# A nanobody against ribosome-binding factor A

This site on ribosome-binding factor A from Candidatus Kryptonia posed a mixed chemical problem. Its helices carried charged and aliphatic side chains, a strand offered backbone hydrogen bonds, and aromatic rings lay nearby. A binder had to cover the nonpolar surface without leaving buried polar groups unpaired.

The target sequence: MSTFRPQRVASLIKEEVSDIISKVLEHETVGFWTVTDVKVSPDLRYAKIYISIYGDRVTQQNTLRKIDSLKKTIRSRLGSRLRLRFTPEIEFYLDDTLEHVDRINALLKQIENRAKDNSKGDESSGTEDKEG

The starting nanobody (VHH): QVQLQESGGGLVQAGGSLRLSCAASGRTSSIDIMAWFRQTPGKEREFVAAINWLGGNTLYADSVKGRLTISRGNAKNTVSLQMNVLKPDDTAVYYCAAIDLSGSKPFAYWGQGTQVTVSS

Co-folded model of the target and the binder:
């Protein structure tokens, strides 16, 4: 018996809402987005959906605004997929904590080539971890 | 822990095509973004393309738009990079990356890389 049902619902919402957003935005020009976290209230009435969006502040705001404008459609499709007695109210938040934004930008935003002195053999600006 | 295996690199004539593949294993449920980077000797690793692991939306570097396409692969837990109209400037080691955003700070797992060589 699960005593922390909100965590399971949050995981389901993260997966399902990611797919739904990609489909409702299929023909839209928007920034690159990723649902990073979902938090569901203990009574399952509310879900906070955190979205990380790559790009400058204008791109982030425009993309979030577009997703928010489709909130009713997204919630309706989510309800059909979750098969809960009632669907939580949903709200979208920009996930732009400094740590996450900096890492995403560093990993995804290498648009300009830079010459480096190869004598040091370092690529210190990136993370090159292989952990098995 | 996530392990990544690239494949599909090789030698190809300019104007030709290659399809790279990256298979992920281990704790793949923690992956939020899959990406391709490339590196030529003496230069920093350069972003090529990214795909949202769950939703499938994509991002491309300007230098590769319209020529390279990232997509989910046919096999489970794979992503592909279709490379068309290849130029000598595309010669590089191509790395697959899996990005985990679930922790207090983002973390990336890297593959060993696969060499792509485009002859003129």
């Amino acid at each position: 018996m699960s005593t922390f049902r909100p965590q399971r619902v949050a995981s389901l919402i993260k997966e399902e809402v990611s797919d739904i957003i990609s489909k409702v935005l299929e023909h839209e020009t928007v920034g690159f987005w990723t649902v990073t976290d979902v938090k569901v209230s203990p009574d399952l009435r509310y879900a906070k959906i955190y979205i990380s969006i790559y790009g400058d502040r204008v791109t982030q705001q425009n993309t979030l605004r577009k997703i928010d404008s489709l909130k009713k459609t997204i919630r309706s499709r989510l309800g059909s997929r979750l098969r809960l007695r009632f669907t939580p109210e949903i709200e979208f938040y920009l996930d732009d904590t400094l740590e996450h934004v900096d890492r995403i930008n560093a990993l995804l935003k290498q648009i300009e080539n830079r010459a480096k002195d190869n004598s040091k053999g370092d690529e210190s600006s990136g993370t090159e971890d292989k952990e098995g | 822990q996530v392990q990544l295996q690239e494949s599909g690199g090789g030698l190809v004539q300019a104007g030709g095509s290659l399809r790279l593949s990256c298979a992920a294993s281990g704790r793949t449920s923690s992956i939020d973004i899959m990406a391709w980077f490339r590196q030529t000797p003496g230069k920093e690793r350069e972003f090529v393309a990214a795909i949202n692991w769950l939703g499938g939306n994509t991002l491309y570097a300007d230098s590769v738009k319209g020529r390279l396409t990232i997509s989910r692969g046919n096999a489970k837990n794979t992503v592909s990079l279709q490379m068309n109209v290849l130029k000598p400037d595309d010669t590089a080691v191509y790395y697959c990356a899996a990005i985990d955003l679930s922790g207090s700070k983002p973390f990336a797992y890297w593959g060993q890389g696969t060499q792509v060589t485009v002859s003129s």

All structures and mutation effects described here were computed, not measured. Numbering runs sequentially along each chain rather than by an antibody scheme, and residues belong to the binder unless assigned to the target.

Initially, CDR2 lay against target K14 to S22 and F32 to T34, helped by CDR1, while CDR3 and framework F47 met the target helix around L107. Each mutant was built on the template, the best design so far, beginning with this nanobody.

Mutant 1. L54S/F107Y had a strongly negative predicted effect. L54 had rested against target K14, E15 and S18, and F107 against target D129 and E131. Serine may have offered too little nonpolar surface, but the mutant could not be placed reliably, leaving its contacts unknown.

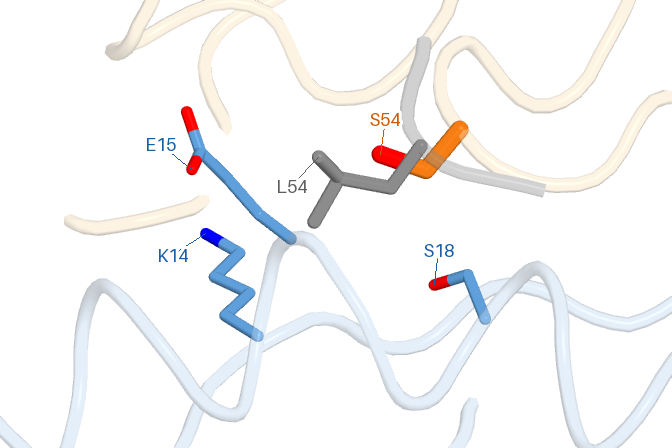
L54S, with the old side chain in gray, the new one in orange and target K14, E15 and S18 in blue. Dashes in these pictures mark polar contacts in a single prediction; a bond that most other predictions lack is treated as absent in the text.

Mutant 2. With S29F/D32N/I99L, computed binding went up, and this became the template. D32's salt bridge to target K14 gave way to hydrogen bonds from N32 to target T34 and the V35 backbone. Residue 99 moved from target L107 to I104 as the binder shifted, while F29 only brushed target K14. Pairing with the strand may have outweighed the salt bridge, though no mutation could be credited separately.

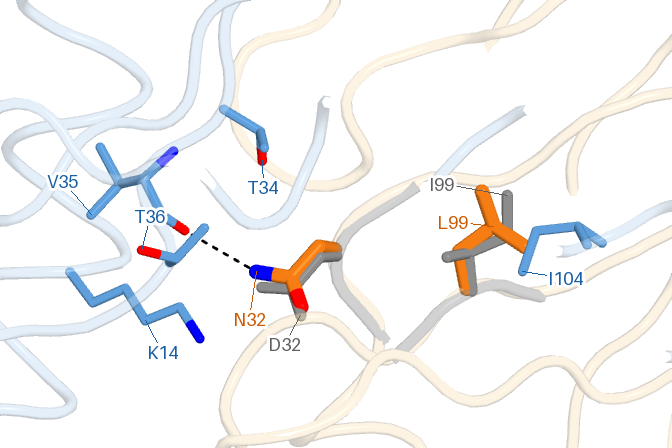
D32N and I99L near target K14, T34, V35 and I104, with the old binder laid onto the new pose.

Mutant 3. G55A/S104T sent computed binding sharply down. G55 had made a backbone hydrogen bond to target S22, whereas alanine pressed against target S18 and W33, and N52 lost its bond to target T34. Residue 104 had no lasting contact in either form, suggesting that even a methyl group at 55 crowded CDR2.

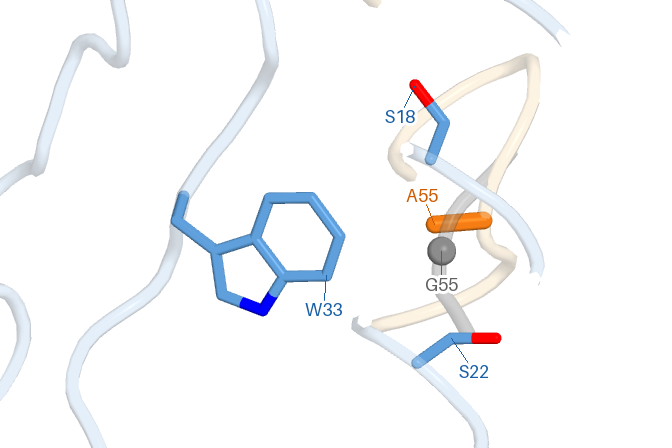
G55A beside target S18, S22 and W33.

Mutant 4. For N52D/S102G, the predicted effect was strongly negative. Aspartate kept the contacts with target T34 but lost those with target F32 and the W33 backbone, plausibly because a carboxylate cannot donate a hydrogen bond as an amide can. Residue 102 also gave up a faint contact with target T36.

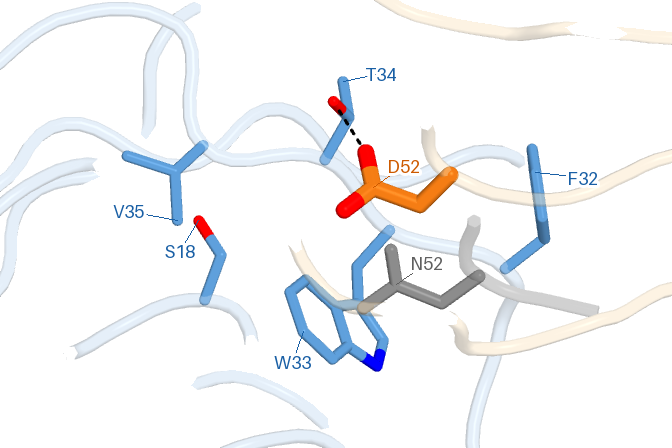
N52D with target F32, W33 and T34.

Mutant 5. R27N/I33L/L54D lowered computed binding greatly. I33 had touched target F32, T34 and L98, but leucine kept only the first. D54 traded packing against target K14 and E15 for glancing contacts that included the target's acidic E15 and D19, where repulsion was likely. Residue 27 stayed outside the interface.

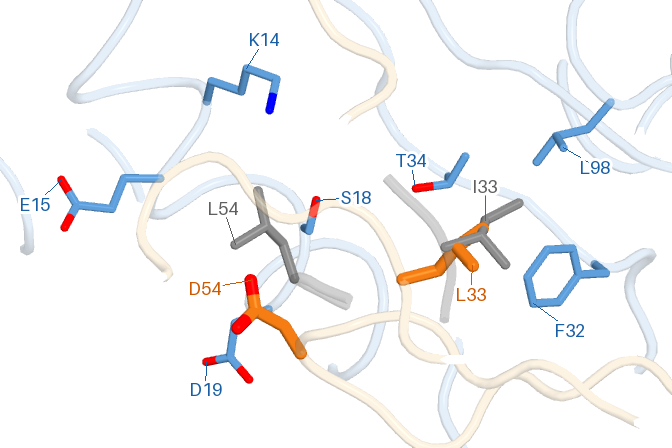
L54D and I33L among target K14, E15, D19, F32, T34 and L98.

Mutant 6. R27L/N52I/P106D was strongly negative in its predicted effect. No dependable complex emerged. Isoleucine could not have supplied N52's side-chain hydrogen bonds to target W33 and T34, and replacing P106, which had leaned on target H100, may have added to the cost.

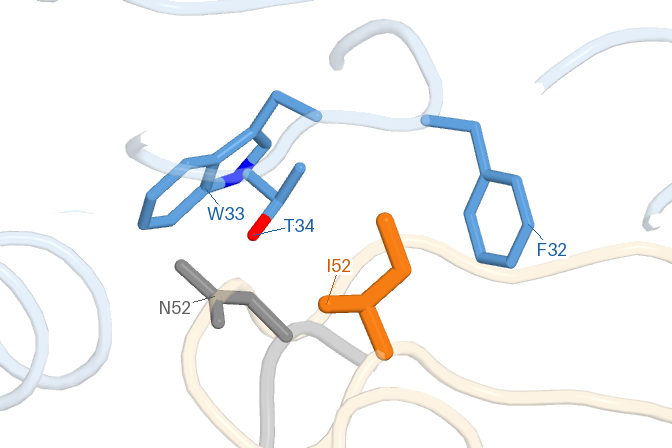
N52I near target F32, W33 and T34.

Mutant 7. After I33E/G55Q, computed binding fell steeply. The mutant's placement was uncertain, so only the old contacts offered clues. Glutamate put a charge where I33 had met target F32, T34 and L98, a largely nonpolar patch, and glutamine added bulk beside target S22. Either could have been responsible.

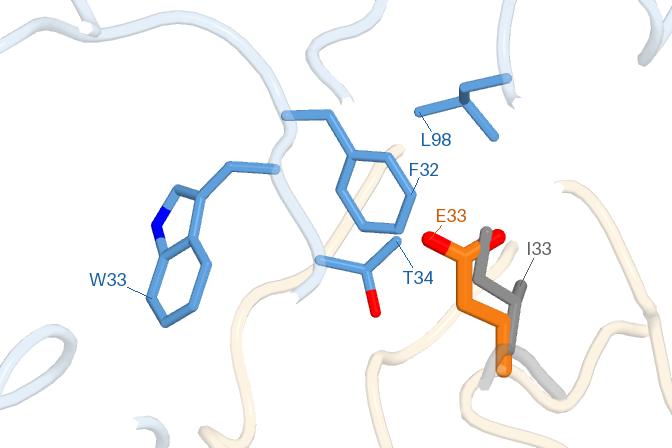
I33E laid onto the earlier design's pose, with target F32, W33, T34 and L98.

Mutant 8. G55N/L99G produced a large negative predicted effect. There was no trustworthy pose to inspect. Glycine removed the side chain that had covered target I104, while asparagine may have crowded the close approach of residue 55 to target S22.

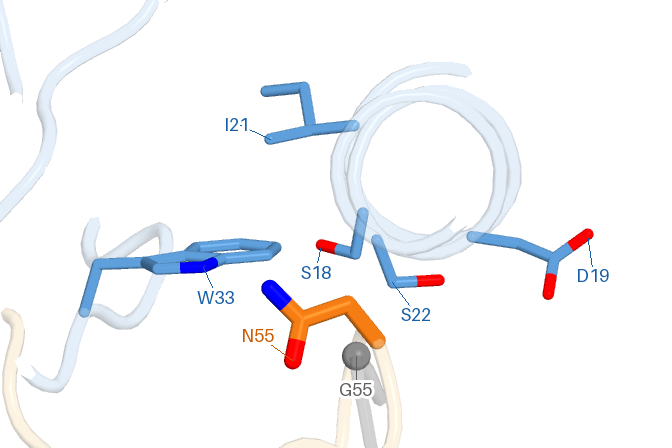
G55N superimposed on the earlier design's pose, near target S18, S22 and W33.

Mutant 9. With F29Q/N52V, computed binding went far down. Again the binder found no clear position. F29 had only grazed target K14, so the likelier cause was valine's inability to reproduce N52's hydrogen bonds to the target strand.

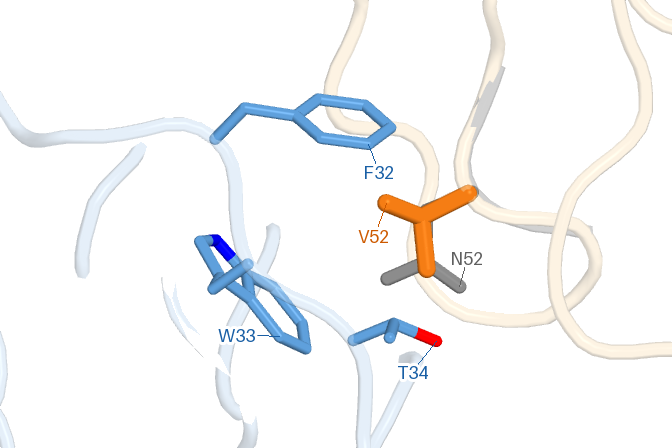
N52V placed on the earlier design's pose, beside target F32, W33 and T34.

Mutant 10. The predicted effect of L54S/G55I/S102G was strongly negative. S54 lost leucine's packing against target K14 and E15, and residue 102 stayed marginal. I55 lay against target S18, S22 and W33, but N57 let go of target W33 and bonded to the backbone of target G31 instead. The added bulk appeared to displace its neighbors.

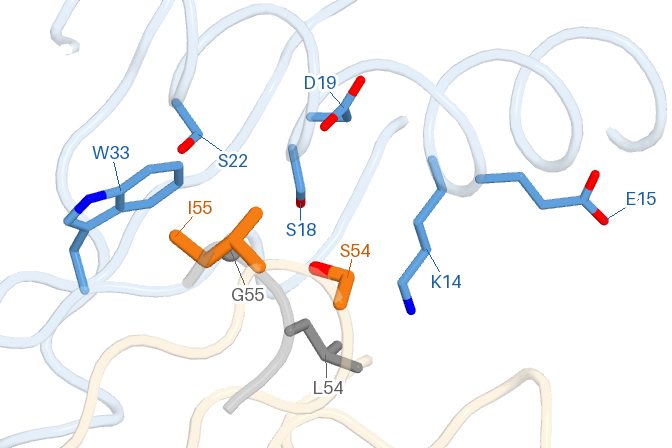
G55I and L54S with target K14, E15, S18, S22 and W33.

Mutant 11. N52Q/S102R brought a large drop in computed binding. Glutamine touched target F32 and W33 but made neither of asparagine's hydrogen bonds, and L54 came away from target K14 and E15. R102 scarcely reached the target. The amide at 52 probably needed asparagine's shorter reach to meet the strand.

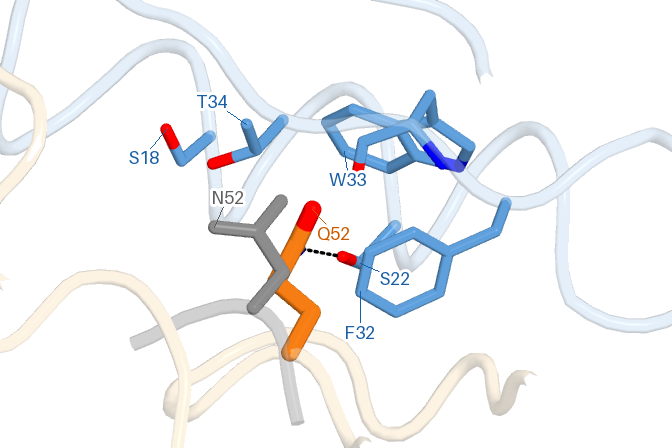
N52Q alongside target F32, W33 and T34.

Mutant 12. I51V/L54I had a negative predicted effect, though less severe than the earlier losses. Residue 51 still skimmed target F32. Residue 54 slid from target K14 and E15 to E15, S18 and D19, and CDR3 gained contacts with target I111 and R114. Branching nearer the backbone may have suited this spot less well, and the new contacts did not compensate.

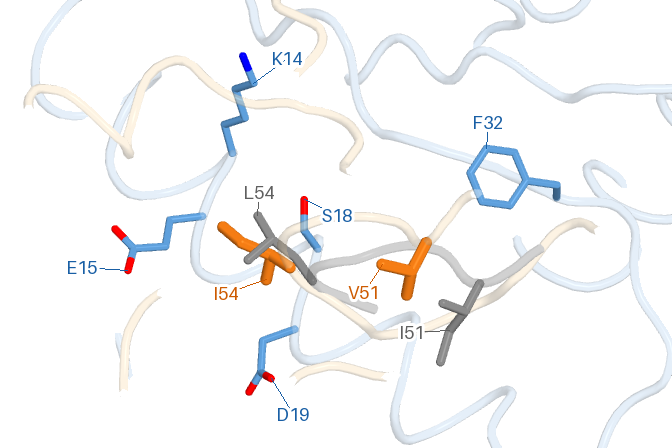
L54I and I51V near target K14, E15, S18, D19 and F32.

Mutant 13. F107Y/A108P raised computed binding and was carried forward in the template. Neither old residue had a persistent contact, and Y107 and P108 only brushed target E131 and L107, respectively. However, the binder shifted so that I33 met target I104, and L101 gained packing and a backbone hydrogen bond with target R103. Proline may have stiffened CDR3 favorably, but its effect was not separated from tyrosine's.

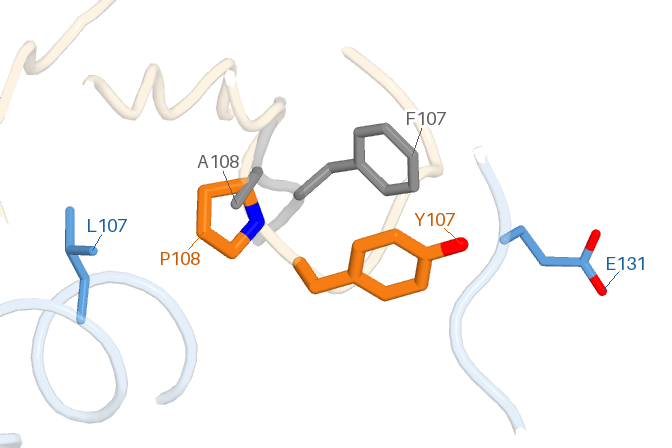
F107Y and A108P with target L107 and E131, the old binder overlaid on the new pose.

Mutant 14. For G56Q/L99W, computed binding went down sharply. L99 had by now nestled among target R103, I104 and L107, whereas tryptophan held no stable contact, suggesting that it did not fit. I33 also lost target I104, and N52 its bond to target T34. Residue 56 remained loosely beside target S22.

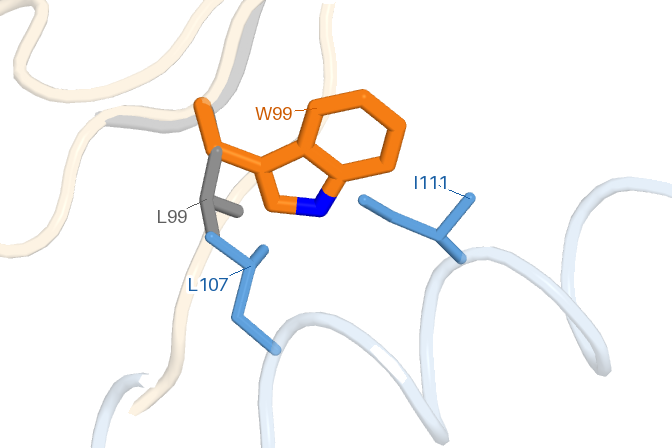
L99W near target L107 and I111, with the old binder laid onto the new pose.

Mutant 15. N32F/I51L/P106L gave a strongly negative predicted effect. The binder adopted a different pose, in which residue 32 lost its light contacts with target K14, T34, V35 and T36. Residues 51 and 106 were peripheral before and after, so the local contacts did not explain so large a loss.

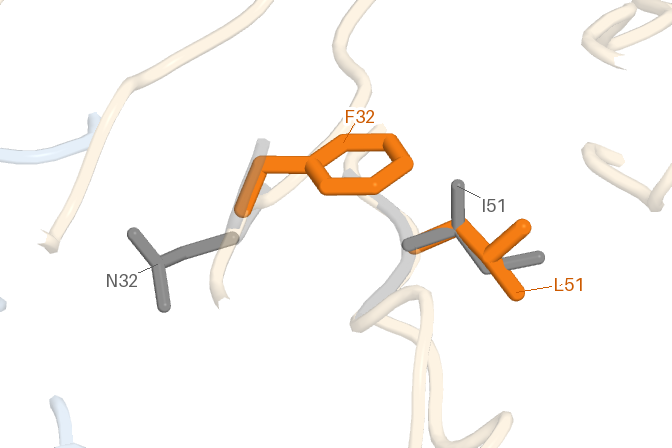
N32F and I51L, with the old binder overlaid on the new pose and no target residue close enough to draw.

Mutant 16. The predicted effect of G56D/Y109E was positive, making this the next template. G56 had lightly touched target S22, while D56 sat near the like charge of target D19. G55 lost its hydrogen bond to target S22, and residue 109 stayed clear of the target. These contacts did not account for the gain.

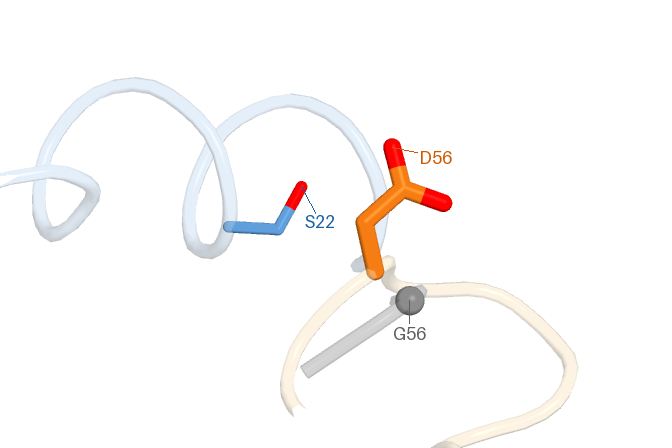
G56D beside target S22.

Mutant 17. L99F/Y107W drove computed binding far down. Of leucine's partners, target R103, I104 and L107, phenylalanine kept only the last, and I33 lost its hold on the same helix. Binder residue 107 made no regular contact either way. As with L99W, an aromatic ring seemed too bulky at 99.

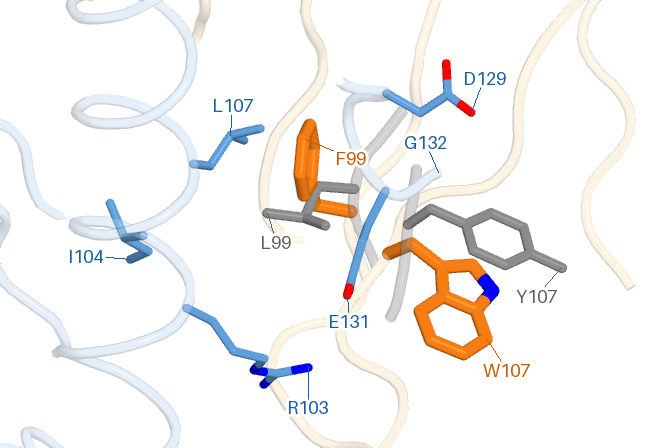
L99F and Y107W with target R103, I104, L107, D129 and E131.

Mutant 18. With L101R/P108D, the predicted effect was large and negative. L101 had engaged target H100, R103 and I104. Arginine turned instead to target T36 and T97 and formed a salt bridge with target D95, while D108 lost proline's contact with target L107. The new polar contacts apparently could not replace nonpolar coverage of the helix.

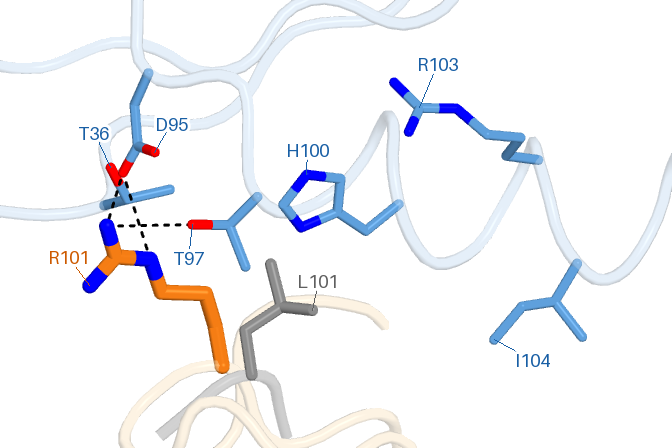
L101R among target T36, D95, T97, H100, R103 and I104.

The best design overall was mutant 16, which carried S29F/D32N/G56D/I99L/F107Y/A108P/Y109E. Its computed binding was far above that of the starting nanobody, and its interface was predicted with confidence.

The final sequence: QVQLQESGGGLVQAGGSLRLSCAASGRTFSINIMAWFRQTPGKEREFVAAINWLGDNTLYADSVKGRLTISRGNAKNTVSLQMNVLKPDDTAVYYCAALDLSGSKPYPEWGQGTQVTVSS

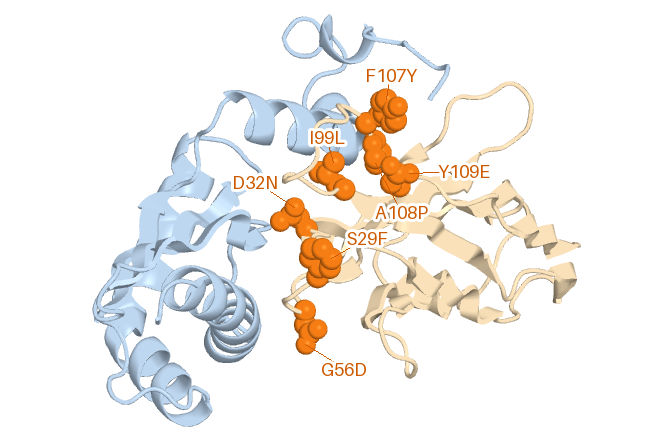
The whole final complex, with the target in pale blue, the binder in pale orange and side chains that differ from the start as orange spheres.

The predictions favored a binder that paired with the target strand and covered the neighboring helices with nonpolar side chains of suitable size. Because mutations always came in groups, each positional preference remains an inference.

At the strand, they favored asparagine at 52, hydrogen-bonded to target T34 and the W33 backbone, with support from N57 and N32. Beside it, they preferred leucine at 54 against target K14 and E15, and glycine at 55, probably for its small size, since its hydrogen bond proved dispensable.

Along the target helix from H100 to I111, they favored medium-sized aliphatic residues at I33, L99 and L101, joined by P108, L59 and framework F37 and F47. The CDR3 backbone supplied hydrogen bonds to target R103.

The changes to avoid, according to the predictions, were replacing N52, adding a side chain at 55, putting polar or beta-branched residues at 54, using glycine or an aromatic ring at 99, and introducing charge at 33, 101 or 108, where this target appeared to prefer close nonpolar packing.